Researcher: The target is a bacterial STAS/SEC14 domain-containing protein, possibly just one domain of it: MFEITQCGDNRIDMSFGGKLDSEEMKALLDEFVDKTKDVENGTMLYTIHEFDFPTLSAIGVELTRLPELFRHTRKFKKVAVLAEQQWIRKISELEGMLFPGLDIKGFPPNDTENAEAWLTQ

The starting binder is a nanobody: EVQLVESGGGLVQPGGSLRLSCAASGRTSSILVMAWFRQAPGQEREFVAGIIWDDGSTLYADSVRGRFTNSRDNSKNTLYLQMNSLRAEDTAVYYCAAWEKVLFHWIFTGAGADYWGQGTLVTVSS

Structure prediction before any mutation:
Amino acid sequence: MFEITQCGDNRIDMSFGGKLDSEEMKALLDEFVDKTKDVENGTMLYTIHEFDFPTLSAIGVELTRLPELFRHTRKFKKVAVLAEQQWIRKISELEGMLFPGLDIKGFPPNDTENAEAWLTQ
Amino acid sequence: EVQLVESGGGLVQPGGSLRLSCAASGRTSSILVMAWFRQAPGQEREFVAGIIWDDGSTLYADSVRGRFTNSRDNSKNTLYLQMNSLRAEDTAVYYCAAWEKVLFHWIFTGAGADYWGQGTLVTVSS
């Protein structure tokens, strides 16, 4: 399941949890593209609840949409990731290295105040 | 370029232990993540354990949590998998994989891995 919220001022809040199958991945990608189309130098609070491994078919959907995903991800300058597991936070930060000008930083779920402060720096 | 060579597989009785090694050679300084996968005959390859190379953070598949331990030795560029309390369903060829670029969901399926080892066979049999 997922939720994407346009918060104004080039701010997106996004959350997801559980297992992503191909239909859910398609819906997520469609909504992400739609809700980020007008973002410039955006910031995002990205909450990962209960992580589970996606299906192989979901990865296939993501692969077919990579150019569009990259184009829309580059609209952001900072992404704060709230996640319980340190490994999840670190993997997200490493993904950010693919995007010049984008910083991704992980925070524990109870650390929303520091995440918000970091996003506005 | 990087070469990955697995070793340590063999035949072991249920309840036994094995330690697998994956030695990385070549231009290894750009590797960000390494992981173990396994594939039993007639089944798809499945994620076993992953490690973030620079800080040693690990993630395990639920089926091996508590029994397997992932670790690394930076001085030898070697990834280890200590496998304890082995069961018949752990029988598989075990593969080592490495990534120089990470997309979040790809690690768990092996997608986008830049390098793979040849595999080492583990057989758990009475």
């Amino acid at each position: 399941m997922f939720e994407i919220t346009q918060c104004g001022d080039n701010r997106i809040d996004m959350s997801f949890g559980g297992k992503l199958d191909s239909e859910e991945m398609k819906a997520l990608l469609d909504e992400f593209v739609d809700k980020t189309k007008d973002v410039e130098n955006g910031t995002m609070l990205y909450t990962i609840h209960e992580f589970d491994f996606p299906t192989l078919s979901a990865i296939g959907v993501e692969l077919t949409r990579l150019p569009e995903l990259f184009r829309h991800t580059r609209k952001f300058k900072k992404v704060a990731v709230l996640a319980e597991q340190q490994w999840i936070r670190k993997i997200s930060e490493l993904e950010g290295m693919l995007f010049p000008g984008l910083d991704i930083k992980g925070f524990p779920p109870n650390d929303t105040e520091n995440a918000e402060a970091w996003l506005t720096q | 370029e990087v070469q990955l060579v697995e070793s340590g597989g063999g035949l072991v009785q249920p309840g036994g232990s094995l330690r697998l090694s994956c030695a990385a050679s070549g231009r290894t300084s750009s590797i960000l993540v390494m992981a173990w996968f396994r594939q039993a005959p007639g089944q798809e390859r499945e994620f076993v354990a992953g490690i973030i190379w620079d800080d040693g953070s690990t993630l395990y598949a639920d089926s091996v949590r508590g029994r397997f331990t992932n670790s690394r030795d930076n001085s030898k560029n070697t990834l280890y998998l200590q496998m304890n309390s082995l069961r018949a369903e752990d029988t598989a060829v075990y593969y080592c994989a490495a990534w120089e670029k990470v997309l979040f969901h790809w690690i768990f399926t092996g997608a986008g891995a830049d390098y793979w080892g040849q595999g080492t066979l583990v057989t758990v049999s009475s």

Where does it sit?

Modeller: On a largely helical, hydrophobic site that includes target W87, I91 and L94, with F51 and F53 on a loop. Numbering is sequential along each chain, not an antibody scheme. All structures and outcomes here are computed; none are measured.

Researcher: The first trial makes L59→F in CDR2 and L103→I in CDR3. Binder L59 touches target F53 and W87; L103 touches target L66, F70, E95 and L98. Is this bad news for binding?

Modeller: No, it is predicted to be good news, and this becomes the current lead. F59 lies against target W87 and I91, while I103 only grazes the old partners. An aromatic ring may suit W87, but either mutation could be responsible.

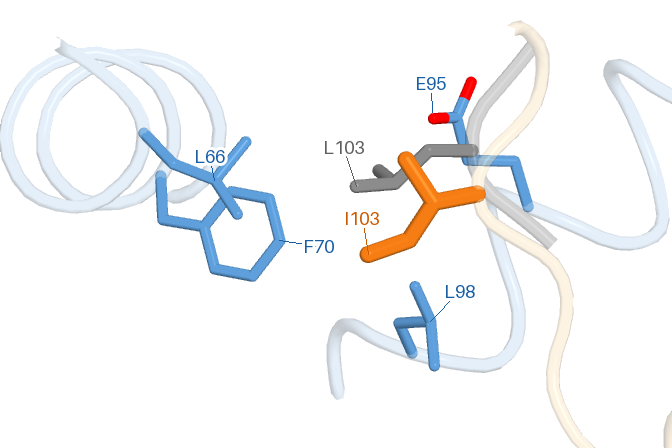
L103→I beside target L66, F70, E95 and L98, with the old side chain gray, the new orange and the target blue. Here and below, any dashes link polar atoms that lie close in one sampled model; the text counts only contacts that most of the models share.

Researcher: Binder D55 hydrogen-bonds to target Q86, and V102 touches target L94. Would D55→N with V102→I bind more weakly than the current lead, or more strongly?

Modeller: Far more weakly, the prediction says. No reliable pose emerges, so contacts cannot explain why.

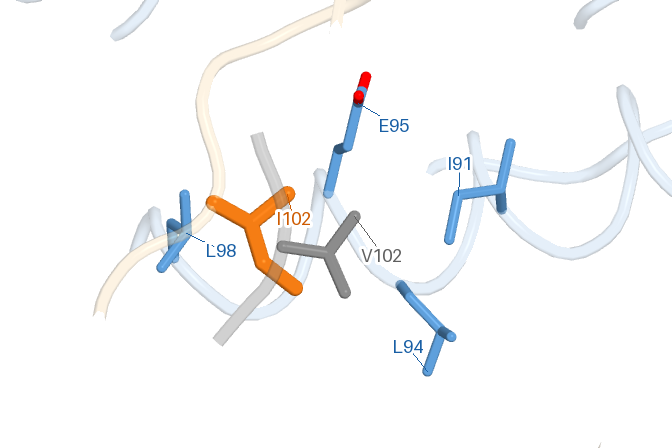
V102→I near target I91, L94, E95 and L98.

Researcher: Binder K101 rests on target L98, and V102 on target L94. True or false: with K101→G and V102→F, binding falls short of the current lead.

Modeller: True, predicted binding drops. G101 nearly loses target L98, while F102 meets target I91, L94 and E95. Glycine may loosen the loop, or the ring may fit awkwardly.

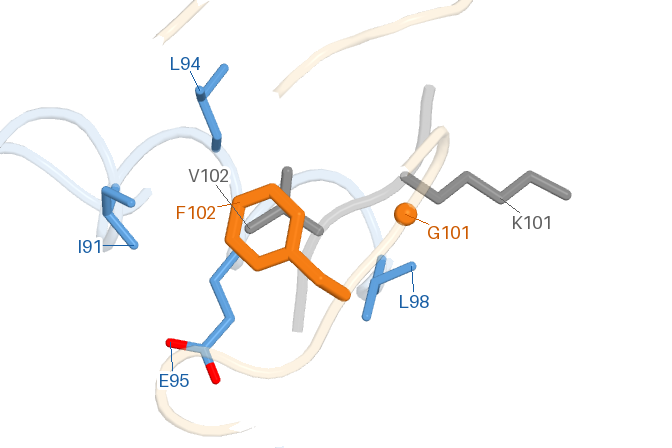
K101→G and V102→F near target I91, L94, E95 and L98.

Researcher: Binder D54 forms a salt bridge with target K90, and H105 touches target P54 and I59. Is it true that D54→S with H105→G leaves binding unaffected?

Modeller: Yes, essentially, as modelled, and the current lead stays. Those contacts fade, but binder W106 gains contact with target I59 and a hydrogen bond to target E62, which may compensate.

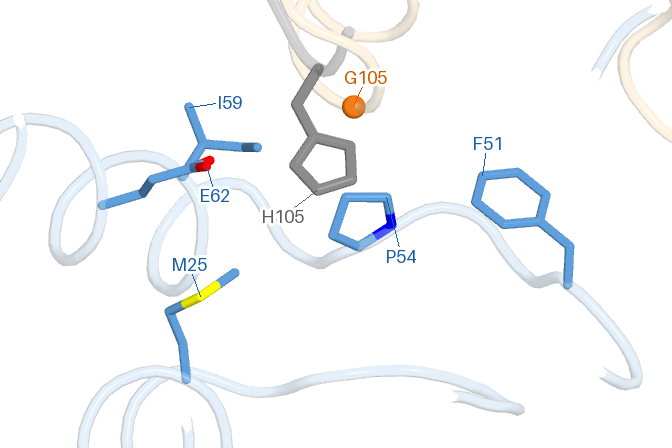
H105→G near target P54, I59 and E62.

Researcher: Binder T109 touches target L56 and I59. Is T109→S bad news for binding?

Modeller: No, predicted binding improves, and the mutation joins the current lead. Serine, one methyl group smaller, keeps target I59 and releases L56, suggesting that room is limited here.

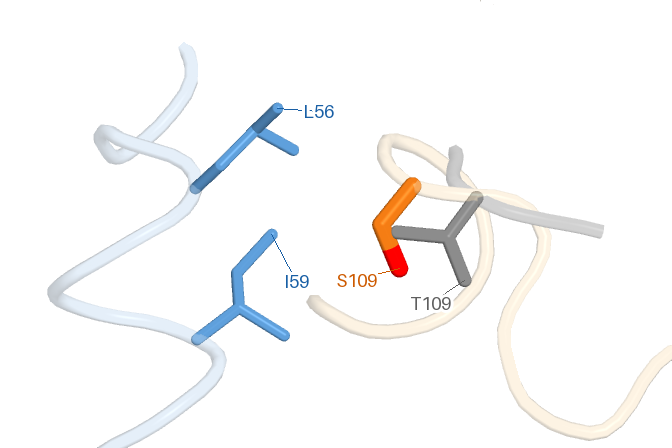
T109→S beside target L56 and I59.

Researcher: Binder V102 touches target L94, and F108 sits among target F51, F53 and W87. Would V102→R with F108→V weaken binding or strengthen it?

Modeller: Weaken it greatly, by prediction, leaving no trustworthy pose. A charge beside leucine and a ring removed from an aromatic cluster are both plausible causes.

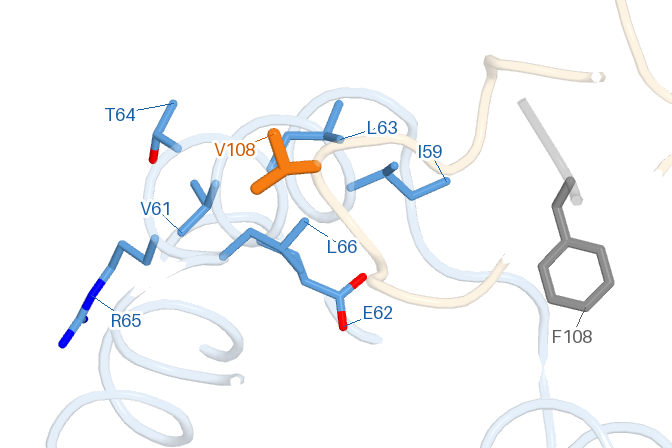
F108→V overlaid on the earlier pose, with target I59, E62, L63 and L66.

Researcher: Binder D55 contacts target Q86 and K90, and F59 contacts target W87 and I91. True or false: with D55→S and F59→L, the nanobody no longer binds as well.

Modeller: True, it is predicted to bind far less well. Its placement is uncertain, so the lost carboxylate and the lost ring both remain suspects.

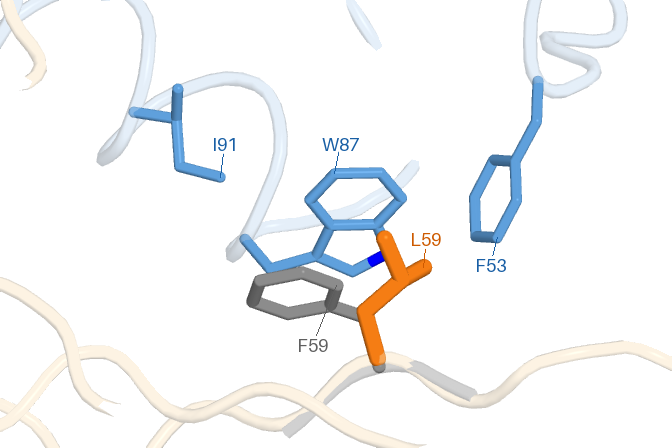
F59→L overlaid on the earlier pose, with target F53, W87 and I91.

Researcher: Binder L32, in CDR1, touches target L94, while D55 meets target Q86 and K90. Would L32→Y with D55→H leave binding unaffected?

Modeller: No, computed binding falls sharply, again without a dependable pose. Both replacements are bulkier, so crowding is possible, though there are no contacts to confirm it.

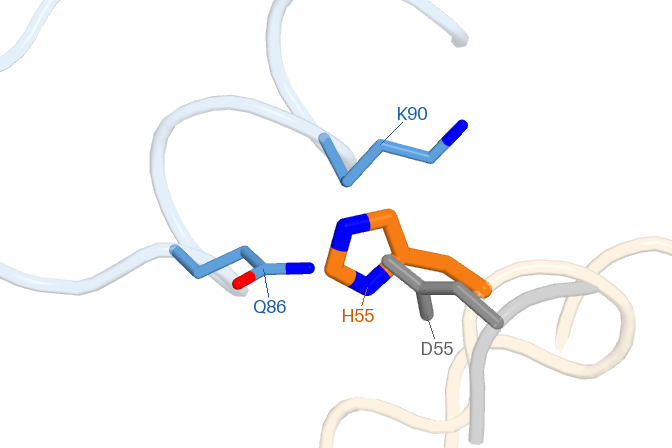
D55→H overlaid on the earlier pose, with target Q86 and K90.

Researcher: F59→G alone removes the binder ring lying against target W87 and I91. Is that bad news?

Modeller: Yes, predicted binding is weaker. Glycine hardly reaches target W87, although binder F47 now touches it. This single mutation suggests that the ring provides useful hydrophobic packing.

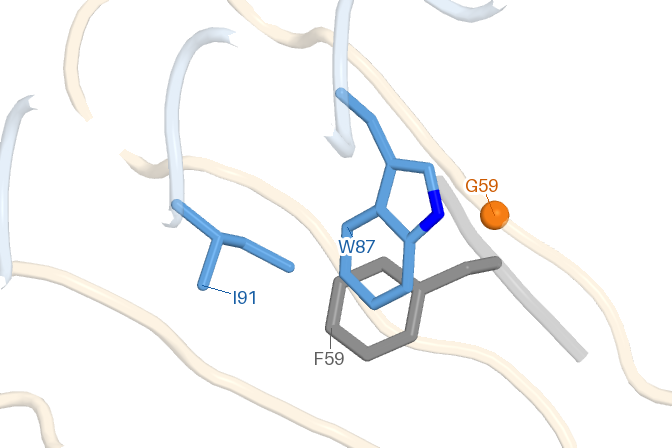
F59→G beside target W87 and I91.

Researcher: Binder S57 hydrogen-bonds to target Q86 and touches W87; binder S109 touches target I59. Would S57→L with S109→L bind more weakly or more strongly?

Modeller: Much more weakly, as modelled. Binder L57 meets target Q86, W87 and K90, and L109 adds target L56, but binder positions 55 and 57 lose their hydrogen bonds to Q86. Either leucine may be too large for its place.

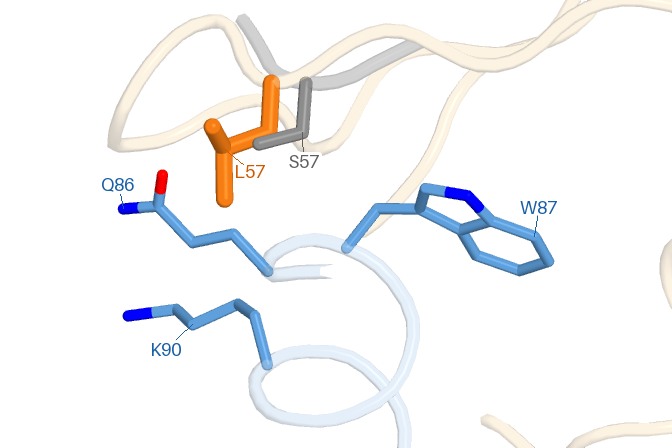
S57→L near target Q86, W87 and K90.

Researcher: Binder I52 and F59 both touch target W87 and I91, and I52 also reaches target K90. True or false: I52→L with F59→V binds less well than the current lead.

Modeller: True, by a wide predicted margin, with no pose to rely on. Both positions stay hydrophobic, so shape and size probably matter too.

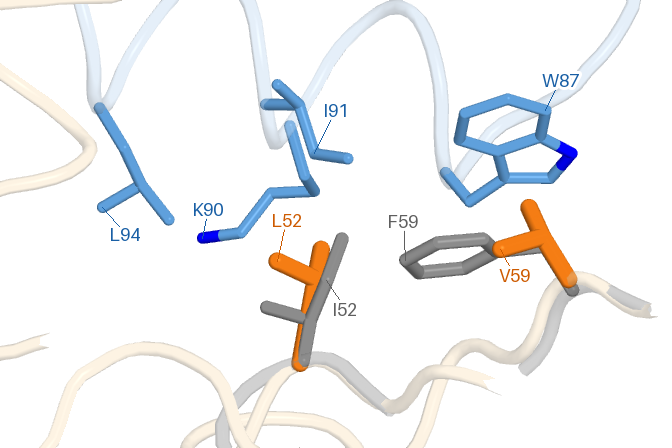
I52→L and F59→V overlaid on the earlier pose, with target W87, K90, I91 and L94.

Researcher: Binder L32 touches target L94, and I103 now rests against target L66, F70 and L98. Is it true that L32→I with I103→T makes no difference?

Modeller: No, binding is expected to drop. I32 keeps target L94, but T103 only skims target F70, E95 and L98. A smaller, polar residue on that oily patch is the likelier cause, though it is not isolated.

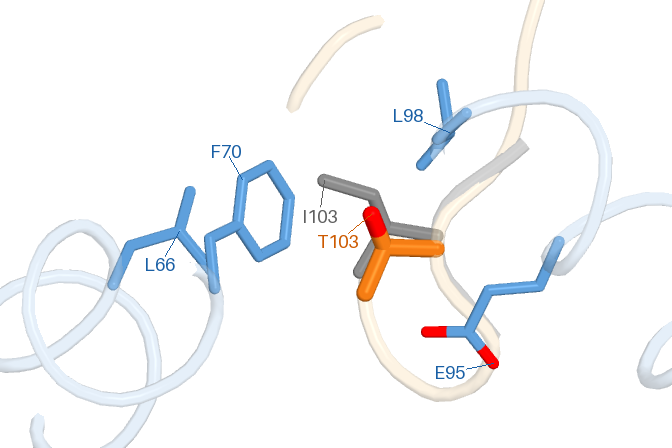
I103→T near target L66, F70, E95 and L98.

Researcher: Binder V33 just brushes target L94. Is V33→L bad news for binding?

Modeller: Yes, very bad in the prediction. L33 reaches target I91, but the pose shifts: binder S57 loses its hydrogen bond to target Q86, and I103 leaves target L66. The extra bulk probably pushes the binder out of register.

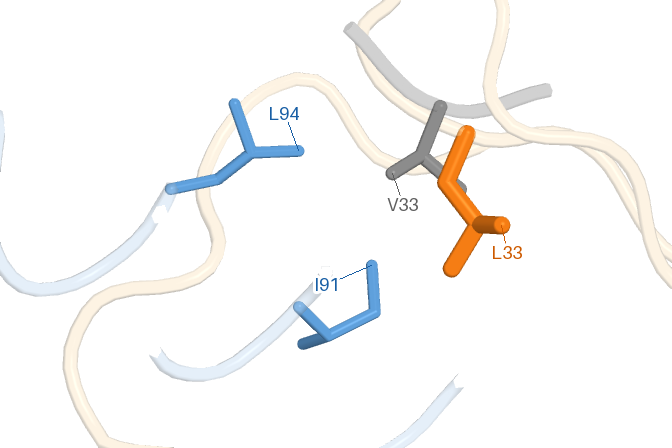
V33→L beside target I91 and L94.

Researcher: Binder F59 touches target W87 and I91; H105 touches target P54 and hydrogen-bonds to target E62. Would F59→L with H105→G be weaker or stronger?

Modeller: Far weaker, by prediction. Binder L59 keeps only target W87, and G105 loses the hydrogen bond. H105→G is tolerated alongside D54→S in an earlier lead, which hints at the missing phenyl ring without settling it.

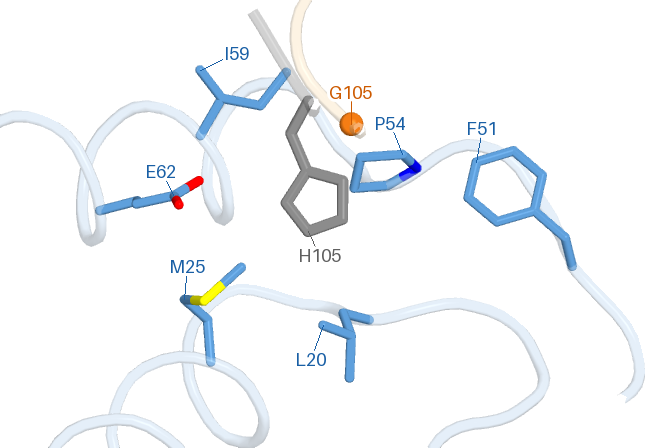
H105→G with target F51, P54, I59 and E62.

Researcher: Binder S57 contacts target Q86 and W87, and W106 lies on target L63 and L66. True or false: with S57→T and W106→M, the nanobody no longer binds as well.

Modeller: False, it is predicted to bind better, and both enter the current lead. T57 keeps target W87 without the Q86 hydrogen bond, M106 meets target I59, E62 and L63, and binder D55 replaces D54 in the salt bridge to target K90. Flexible methionine may fit that helix better, but the credit cannot be divided.

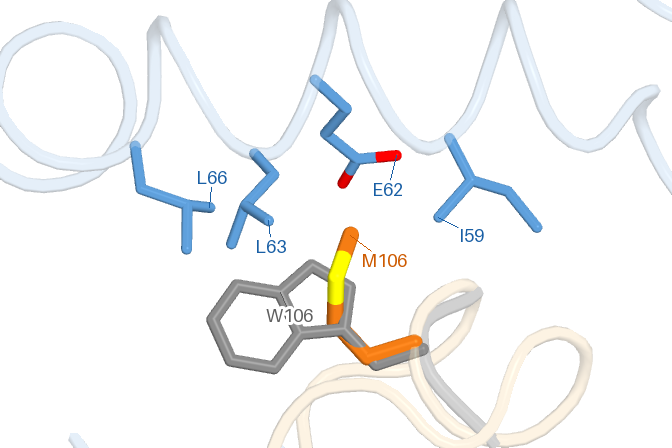
W106→M near target I59, E62, L63 and L66.

Researcher: Binder I103 touches target L66 and F70. F104 nestles among target F51, W87, I88 and I91, its backbone hydrogen-bonded to target E95. Would I103→R with F104→D leave binding unaffected?

Modeller: No, modelled binding drops steeply. R103 forms salt bridges with target E62 and E95, but D104 gives up the ring's contacts and puts a negative charge near E95. Those costs probably outweigh the bridges.

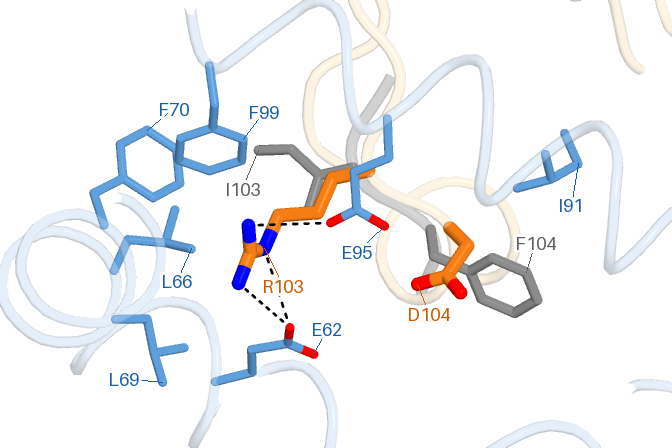
I103→R and F104→D near target E62, L66, F70, I91 and E95.

Researcher: Binder L32 touches target L94, and S109 touches target I59. Is L32→M with S109→T bad news?

Modeller: Yes, the predicted loss is large, although M32 adds target M97 and T109 adds target L56. That agrees with the earlier preference for serine at 109, but methionine may contribute.

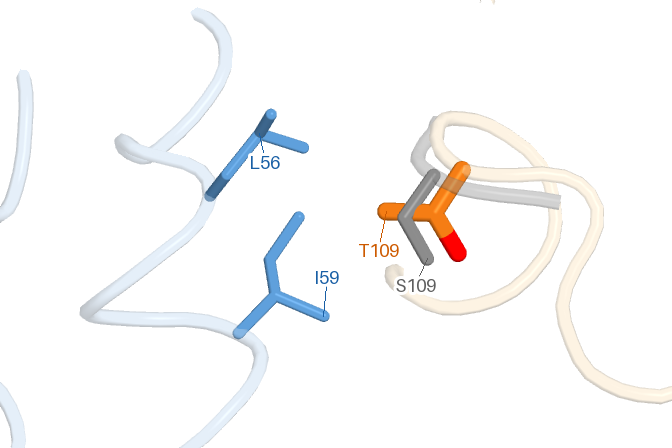
S109→T beside target L56 and I59.

Researcher: Binder F108 sits against target F51, F53 and W87. Would F108→M bind more weakly than the current lead, or more strongly?

Modeller: Far more weakly, as computed. M108 keeps target F53 and W87 but trades F51 for I91, the pose shifts, and binder S109 leaves target I59. The aromatic cluster seems to need a flat, rigid partner.

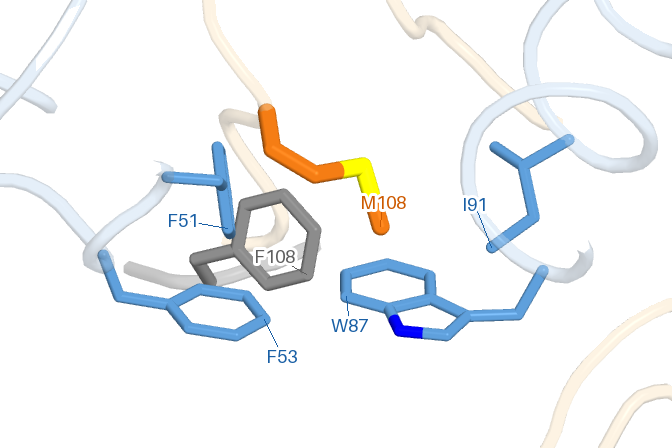
F108→M with the old binder overlaid on the new pose, near target F51, F53, W87 and I91.

Researcher: Which design is best overall?

Modeller: The one carrying S57→T, L59→F, L103→I, W106→M and T109→S, predicted to bind far better than the start, with a confidently modelled interface: EVQLVESGGGLVQPGGSLRLSCAASGRTSSILVMAWFRQAPGQEREFVAGIIWDDGTTFYADSVRGRFTNSRDNSKNTLYLQMNSLRAEDTAVYYCAAWEKVIFHMIFSGAGADYWGQGTLVTVSS

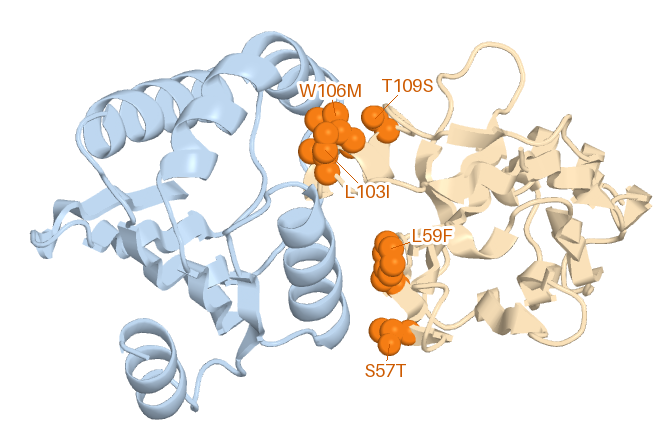
The final complex, with the target pale blue, the binder pale orange and the changed side chains as orange spheres.

Researcher: What does this target want from a binder?

Modeller: The predictions favor phenylalanines at binder 59, 104 and 108, together covering target F51, F53, W87 and I91; single mutations support 59 and 108. Around them, they favor medium-sized hydrophobic residues: binder I103 against target L66 and F70, M106 along target I59 and L63, and L32 and V102 on target L94. Binder 109 does best as a small serine. Binder D55 near target K90 looks worth keeping, though it is only ever changed alongside another residue.

They disfavor extra bulk at binder 33 and 109, removal of those phenyl rings, and probably charges within the hydrophobic patch. Additional contacts alone do not promise better predicted binding, particularly when the pose shifts to make room for them.